# Mutations in a minibinder against antibiotic biosynthesis monooxygenase

The target is the antibiotic biosynthesis monooxygenase of *Phaeobacter italicus*.

Target sequence: MWCKTNSEPQRESTVQEAIIVTIKPIRETREALISMLKGMIRKTQDFPGCLTARFLDSQDRKELVIFQVWDSSEALEAYLTWRAERGDFMQINDYIEEEQVFRTYSVLV

Starting binder sequence: QSLPDKILEIIKENADKPNSVFKKLMPIVQEILKKSKNPLEDLDKAFDSIEKSLRKLEKEKGIDSTSRIIRAFIINQAMLRAEIKELEKKRKQ

Predicted complex (target, then binder):
Amino acid sequence: MWCKTNSEPQRESTVQEAIIVTIKPIRETREALISMLKGMIRKTQDFPGCLTARFLDSQDRKELVIFQVWDSSEALEAYLTWRAERGDFMQINDYIEEEQVFRTYSVLV
Amino acid sequence: QSLPDKILEIIKENADKPNSVFKKLMPIVQEILKKSKNPLEDLDKAFDSIEKSLRKLEKEKGIDSTSRIIRAFIINQAMLRAEIKELEKKRKQ
Repeated sequence: MWCKTNSEPQRESTVQEAIIVTIKPIRETREALISMLKGMIRKTQDFPGCLTARFLDSQDRKELVIFQVWDSSEALEAYLTWRAERGDFMQINDYIEEEQVFRTYSVLV
Repeated sequence: QSLPDKILEIIKENADKPNSVFKKLMPIVQEILKKSKNPLEDLDKAFDSIEKSLRKLEKEKGIDSTSRIIRAFIINQAMLRAEIKELEKKRKQ
């Protein structure tokens, strides 16, 4: 169908957003935390507007990173609301050395 | 200092750390629950005022200038509503 044109404006005028969450796991329960977060991130990957959700380990194994890209700020806001309503941000507190840090970025490319 | 302004300052100072925002807001919330005739209404009004102010700034200055604060606000509004629901449940037991 002609009208399926891929040159349709202008999802490009909508700024994609990335979020990076940095986590310092307690060594003794690190594997339990990783297992828990893997389950959460699988649901993130299916959430409307999620373009990418990856779960990363540092080379020295002292830091875990959640990296996500969203097709709009509205989609990211909806996702964060859903997570907060579930109590998920508080659930990991017994597994981390200090509070997780959230940073957001506009995607430039 | 108004209730919305007090809450907004805490959010601004801790925007990268939503659990820290939550911990700092809970004593304020607990005081309102004890002293206010309509504590949930008072909290809803404060949250509505903050959201309107943040969305106005977003519209005027662009999403990037306020995005960290808006996200911390959204997370904390949801966390606080969930906690207030639990506190009200315990009071009725």

All structures and binding outcomes described here are computed predictions, and none comes from an experiment.

## A78N

Predicted affinity falls sharply when A78N is made in the starting binder, the initial template. A78, on binder helix 4, rests against target A84, and the variant cannot be placed reliably on the target. The larger, polar asparagine probably fits poorly where a methyl group meets the target helix.

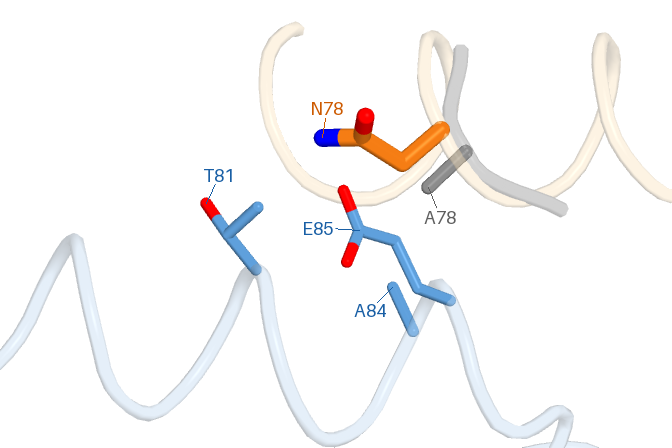
A78N near target T81, A84 and E85, with the old side chain in gray, the new one in orange and target residues in blue. Only one of the repeated predictions is pictured each time, with dashes for its possible hydrogen bonds; only those that persist from model to model count as bonds in the text.

## I75K

I75K is strongly disfavored by the calculation. The isoleucine, also on helix 4, lies against target L80 and F89, and with lysine no dependable complex emerges. Burying a charge between these nonpolar side chains is the likely cost.

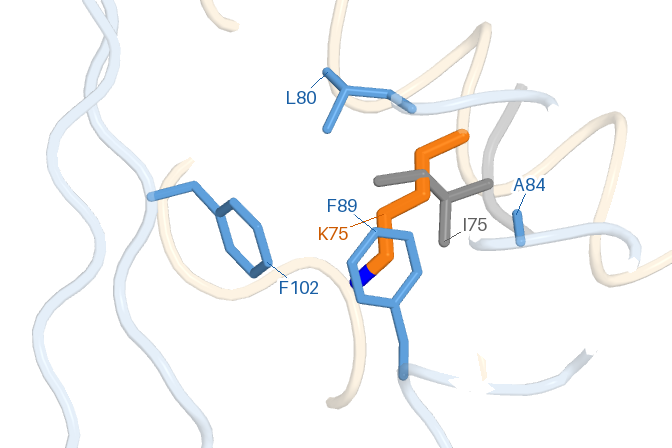
I75K beside target L80, A84, F89 and F102.

## I70K and I75L

With I70K and I75L together, the modelled interface deteriorates. Binder I70 only grazes target E77, whereas I75 engages the hydrophobic patch. Leucine may have a less suitable shape for that patch, but the variant's placement is uncertain and neither mutation is isolated.

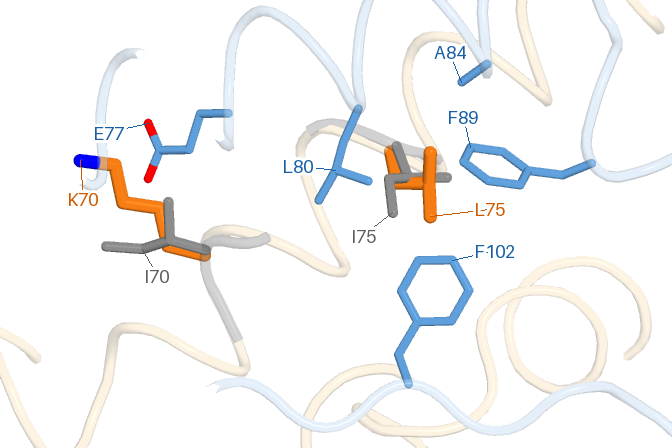
I70K and I75L with target E77, L80 and F89.

## A78E

A78E is predicted to be highly deleterious. The alanine's contact with target A84 gives way to a poorly defined complex. The similar results for glutamate and asparagine suggest that this site has little tolerance for bulk or polarity.

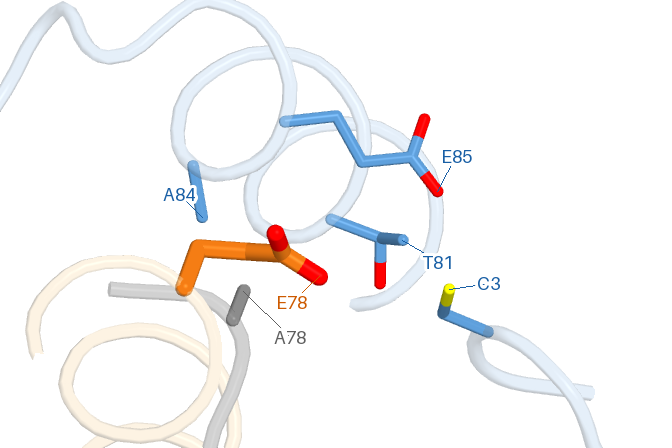
A78E next to target T81, A84 and E85.

## P18S

The modelled interaction gets weaker with P18S. The proline, on binder helix 2, leans on target F102, while the serine variant has no reliable binding geometry. A small hydroxyl-bearing side chain presumably covers the aromatic ring less well.

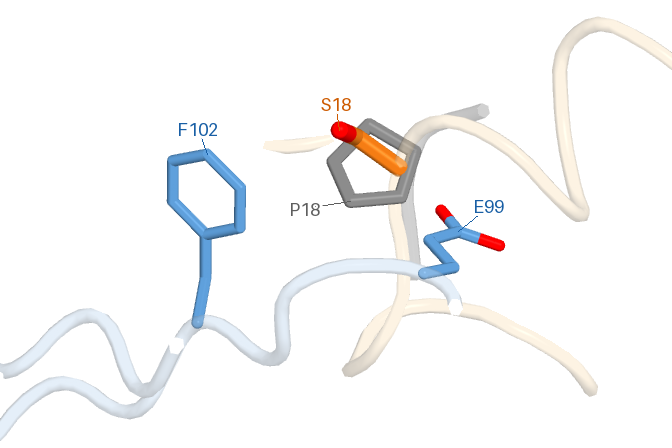
P18S overlaid on the template's pose, near target E99 and F102.

## F22W and I63Y

Combining F22W with I63Y makes predicted affinity fall steeply. In the template, F22 contacts target M90 and I63 brushes target S73; the variant's contacts cannot be assigned with confidence. Both mutations add bulk, so either could crowd the interface.

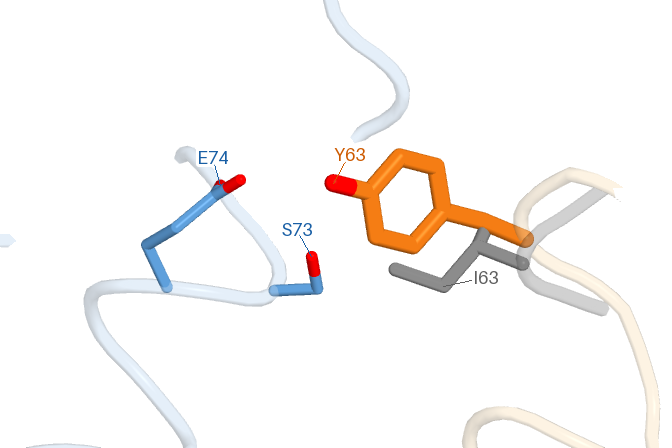
I63Y superposed on the template's pose, beside target S73 and E74.

## P18Y and N19R

The calculation disfavors the pair P18Y and N19R. They replace the proline against target F102 and an asparagine that hydrogen-bonds to the target's F89 backbone, N93 and E99 while touching M90. Without a trustworthy model of the new complex, the loss cannot be traced to either mutation.

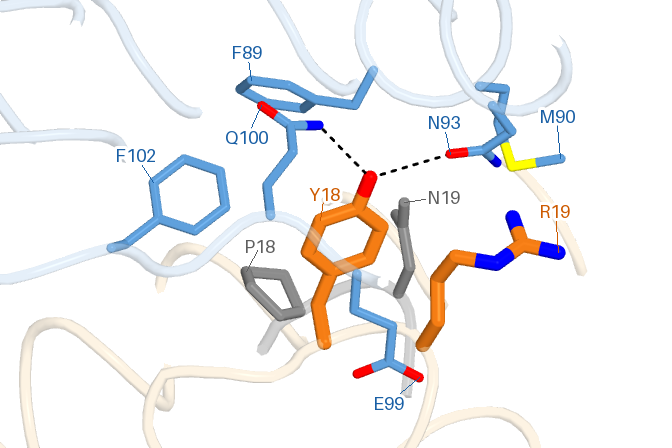
P18Y and N19R among target F89, M90, N93, E99 and F102.

## S20T and I70V

S20T with I70V is predicted to be neutral, and neither is kept. Threonine preserves serine's hydrogen bonding to target E99, and valine remains at the fringe of target E77. The salt bridge from binder R55 to target E77 disappears, which suggests that it contributes little.

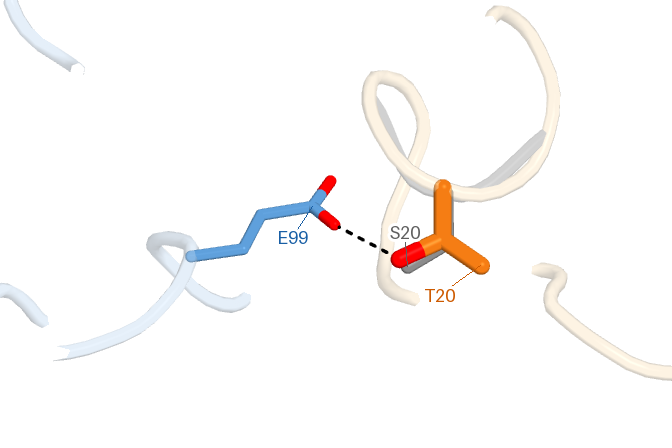
S20T alongside target E99.

## R71L and I75L

The modelled interface deteriorates severely under R71L and I75L. Binder R71, on helix 4, forms a salt bridge with target E17 and lies along target L76, L80 and T104. The variant has no convincing bound arrangement. Losing the charge is a plausible cause, although I75L may also disturb the fit against target L80 and F89.

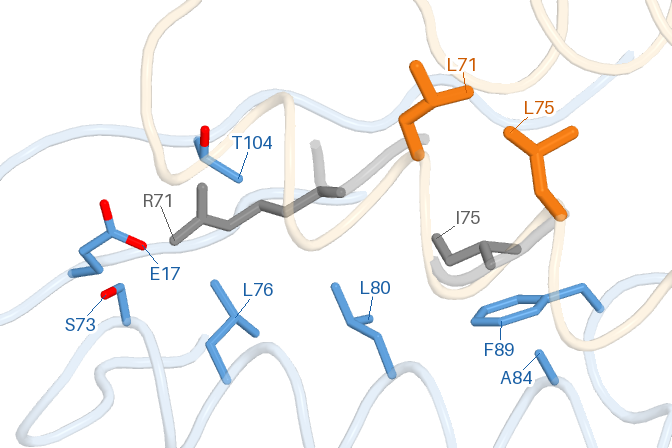
R71L and I75L laid onto the template's pose, with target E17, L76, L80, F89 and T104.

## K17R

Predicted affinity falls with K17R, so the starting binder remains the template. K17 sits in a binder loop against target E99. Arginine keeps the positive charge, and the uncertain model of this variant leaves the decline unexplained.

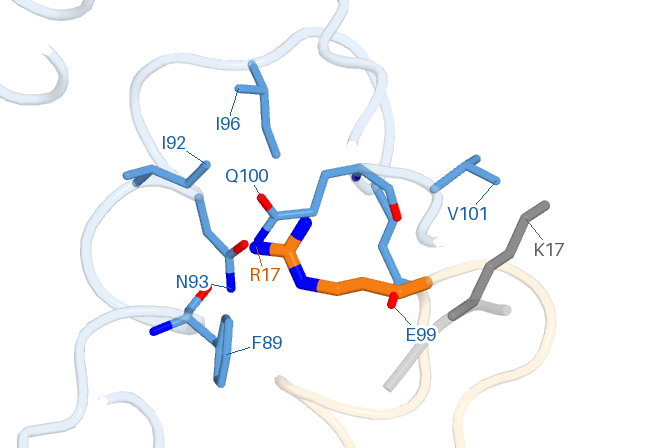
K17R mapped onto the template's pose, near target E99, Q100 and V101.

## R68N

With R68N, predicted affinity rises greatly, and the variant becomes the template. R68, on binder helix 4, holds a positive charge close to target R103. The neutral asparagine instead settles against R103 and hydrogen-bonds to the backbone and side chain of target T104, while binder R71 gains contact with target E77. The benefit probably comes from exchanging repulsion for polar contacts that suit the target strand.

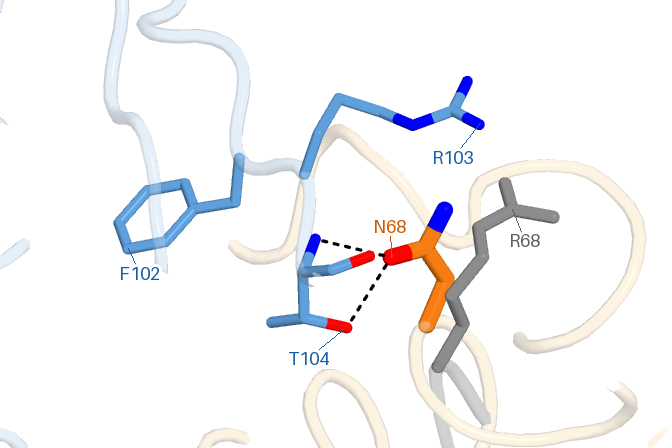
R68N with target F102, R103 and T104.

## R71H and I75A

On the new template, R71H plus I75A is predicted to be deleterious. Histidine retains a hydrogen bond to target E17 but lacks arginine's salt bridges to target E17 and E77. Alanine still touches target F89 but no longer reaches L80. A new contact between binder M79 and target F89 apparently fails to offset these losses.

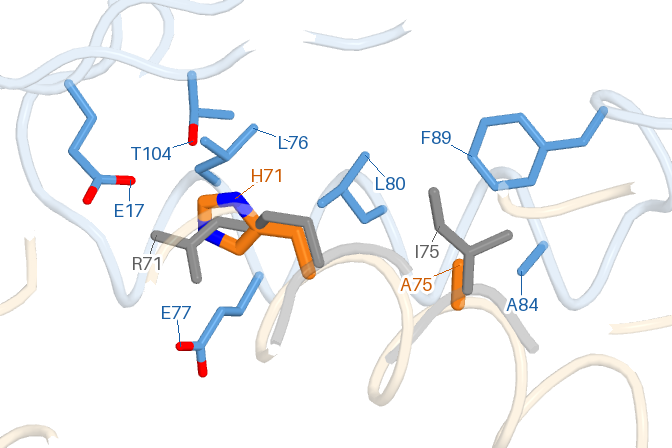
R71H and I75A amid target E17, E77, L80 and F89.

## K17Y

K17Y is disfavored by the calculation. Both lysine and tyrosine lie against target E99 and V101, so the contacts alone do not explain the result. Removing a positive charge near E99 may play a part.

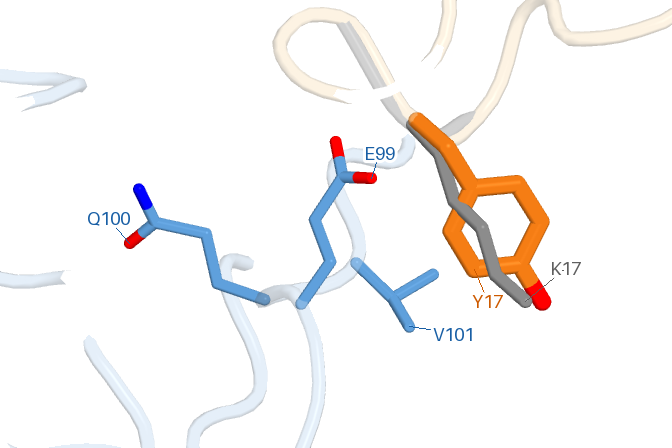
K17Y beside target E99, Q100 and V101.

## D16Y and N19M

The modelled interaction gets stronger with D16Y and N19M, and both join the template. Tyrosine keeps the binder loop's backbone hydrogen bond to target F102 and rests on target R103, whereas aspartate touches target V101. Methionine gives up asparagine's hydrogen bonds to the target's F89 backbone and N93, and nestles against F89 and M90. Binder K23 also gains a salt bridge to target E99. Better nonpolar packing may underlie the gain, but the share of each mutation is unknown.

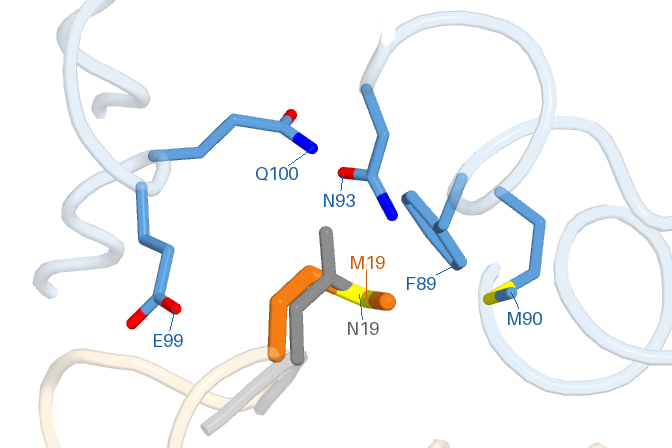
N19M among target F89, M90, N93 and E99.

## R71K

R71K improves the modelled interface and is carried forward. Lysine keeps the salt bridges to target E17 and E77 and the contacts with target L76, L80 and T104, and adds a hydrogen bond to target S73. Binder I63 now meets S73 too, while binder D64 loses its hydrogen bond to target S106. The slimmer cation seems to fit better while supplying the charge that leucine lacks and histidine carries only weakly.

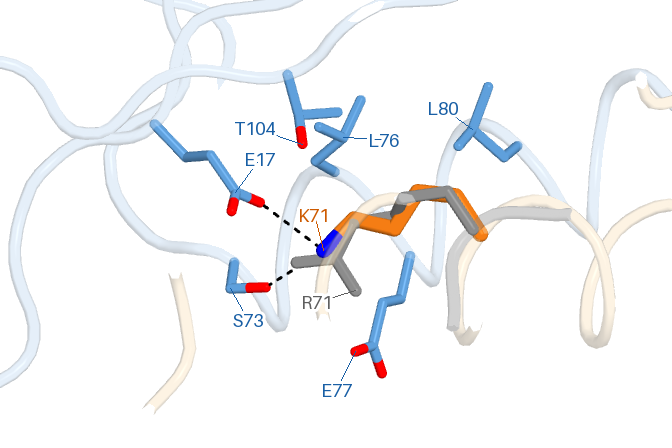
R71K with target E17, S73, L76, E77, L80 and T104.

## D64Q

Predicted affinity is about the same with D64Q, which is not adopted. Aspartate and glutamine each make only glancing contact with target S106, so the charge here appears to matter little.

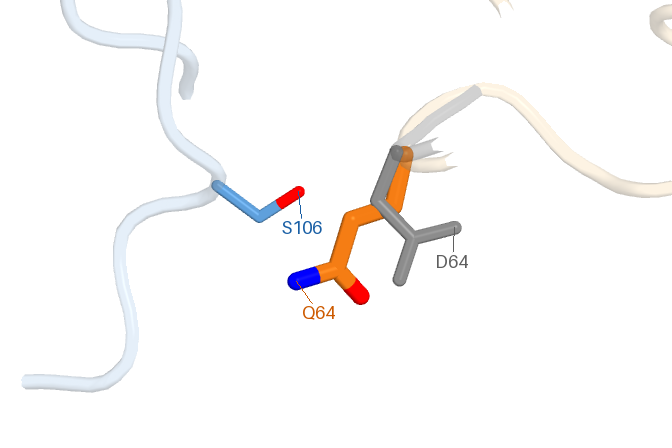
D64Q near target S106.

## K17Y alongside Y16, M19 and K71

In the current template, K17Y is predicted to be neutral, and lysine stays. Either residue contacts target V101, without the earlier contact to target E99. Binder K23 now pairs with E99, which may explain why the mutation no longer carries a penalty.

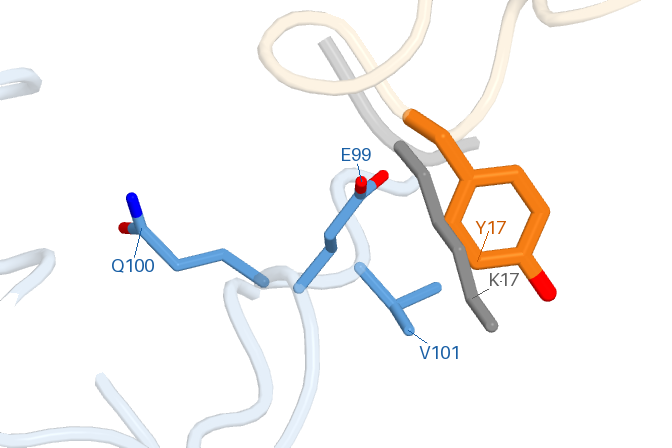
K17Y with target E99, Q100 and V101.

## N38S

The calculation is indifferent to N38S, and the template is unchanged. Neither residue at this binder loop position makes lasting contact with the target. The hydrogen bond from binder D64 to target S106 returns without evident benefit.

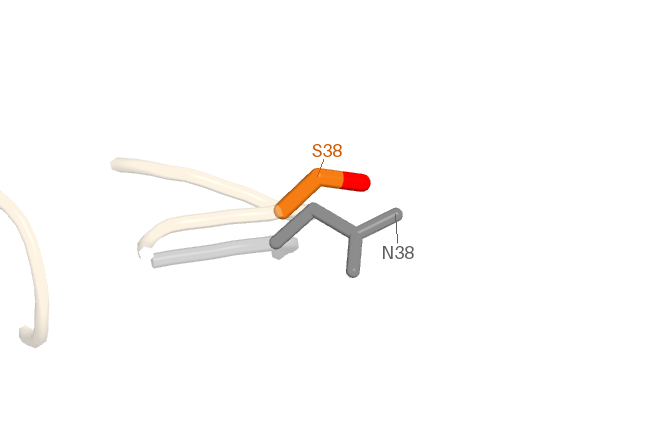
N38S, with no target residue near enough to draw.

## Q1M

Q1M leaves the modelled interaction essentially as it is and is not retained. The binder's N-terminal residue has no persistent contact with the target as either glutamine or methionine.

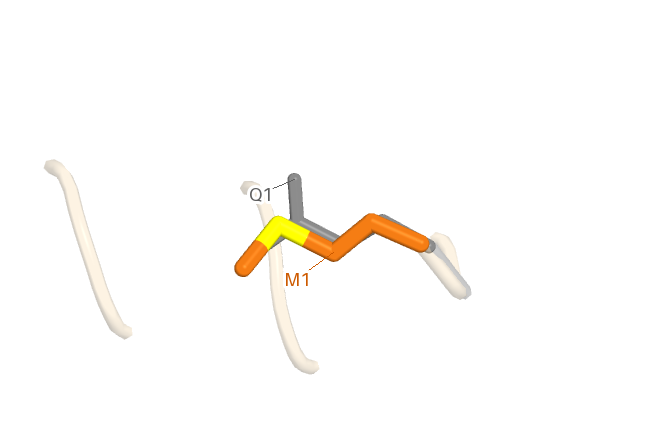
Q1M, with no target residue within drawing range.

## The final design and what the predictions favor

The best design carries D16Y, N19M, R68N and R71K. Its complex is modelled with confidence, and its predicted affinity is far above that of the starting binder.

Final binder sequence: QSLPDKILEIIKENAYKPMSVFKKLMPIVQEILKKSKNPLEDLDKAFDSIEKSLRKLEKEKGIDSTSNIIKAFIINQAMLRAEIKELEKKRKQ

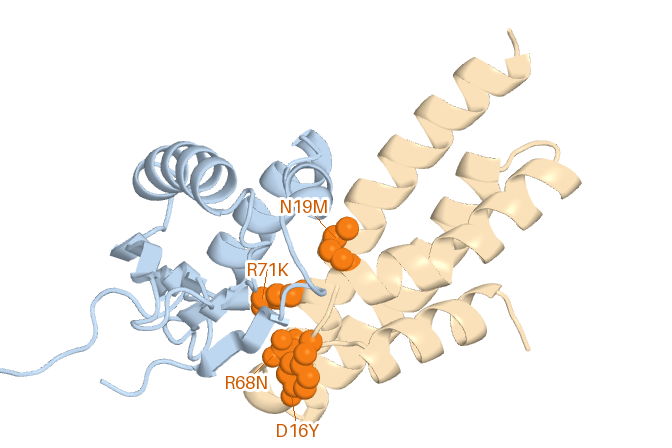
The whole final complex, with the target in pale blue, the binder in pale orange and the side chains that differ from the start as orange spheres.

On binder helix 4, the predictions favor a neutral hydrogen-bonding residue at position 68, where asparagine engages the target strand from F102 to T104 and avoids charge repulsion with R103. Position 71 does best with a positive charge between target E17 and E77, preferably lysine. Nonpolar residues complete this face, with isoleucine at 75 against target L80, F89 and F102, and a small alanine at 78 against target A84.

In the loop and helix spanning binder positions 16 to 23, the favored arrangement keeps the backbone hydrogen bond from position 16 to target F102, proline at 18 against the same residue, phenylalanine at 22 against target M90, and K23 paired with target E99. Tyrosine at 16 and methionine at 19 are favored as a pair.

The calculations argue against arginine at binder positions 17 and 68, lysine at 75, serine at 18 and larger polar residues at 78. Variants that remove the charge at 71, or enlarge 22 and 63, are also disfavored, though that evidence comes from paired mutations. The substitutions tried at 1, 38 and 64, and S20T with I70V, offer no predicted gain.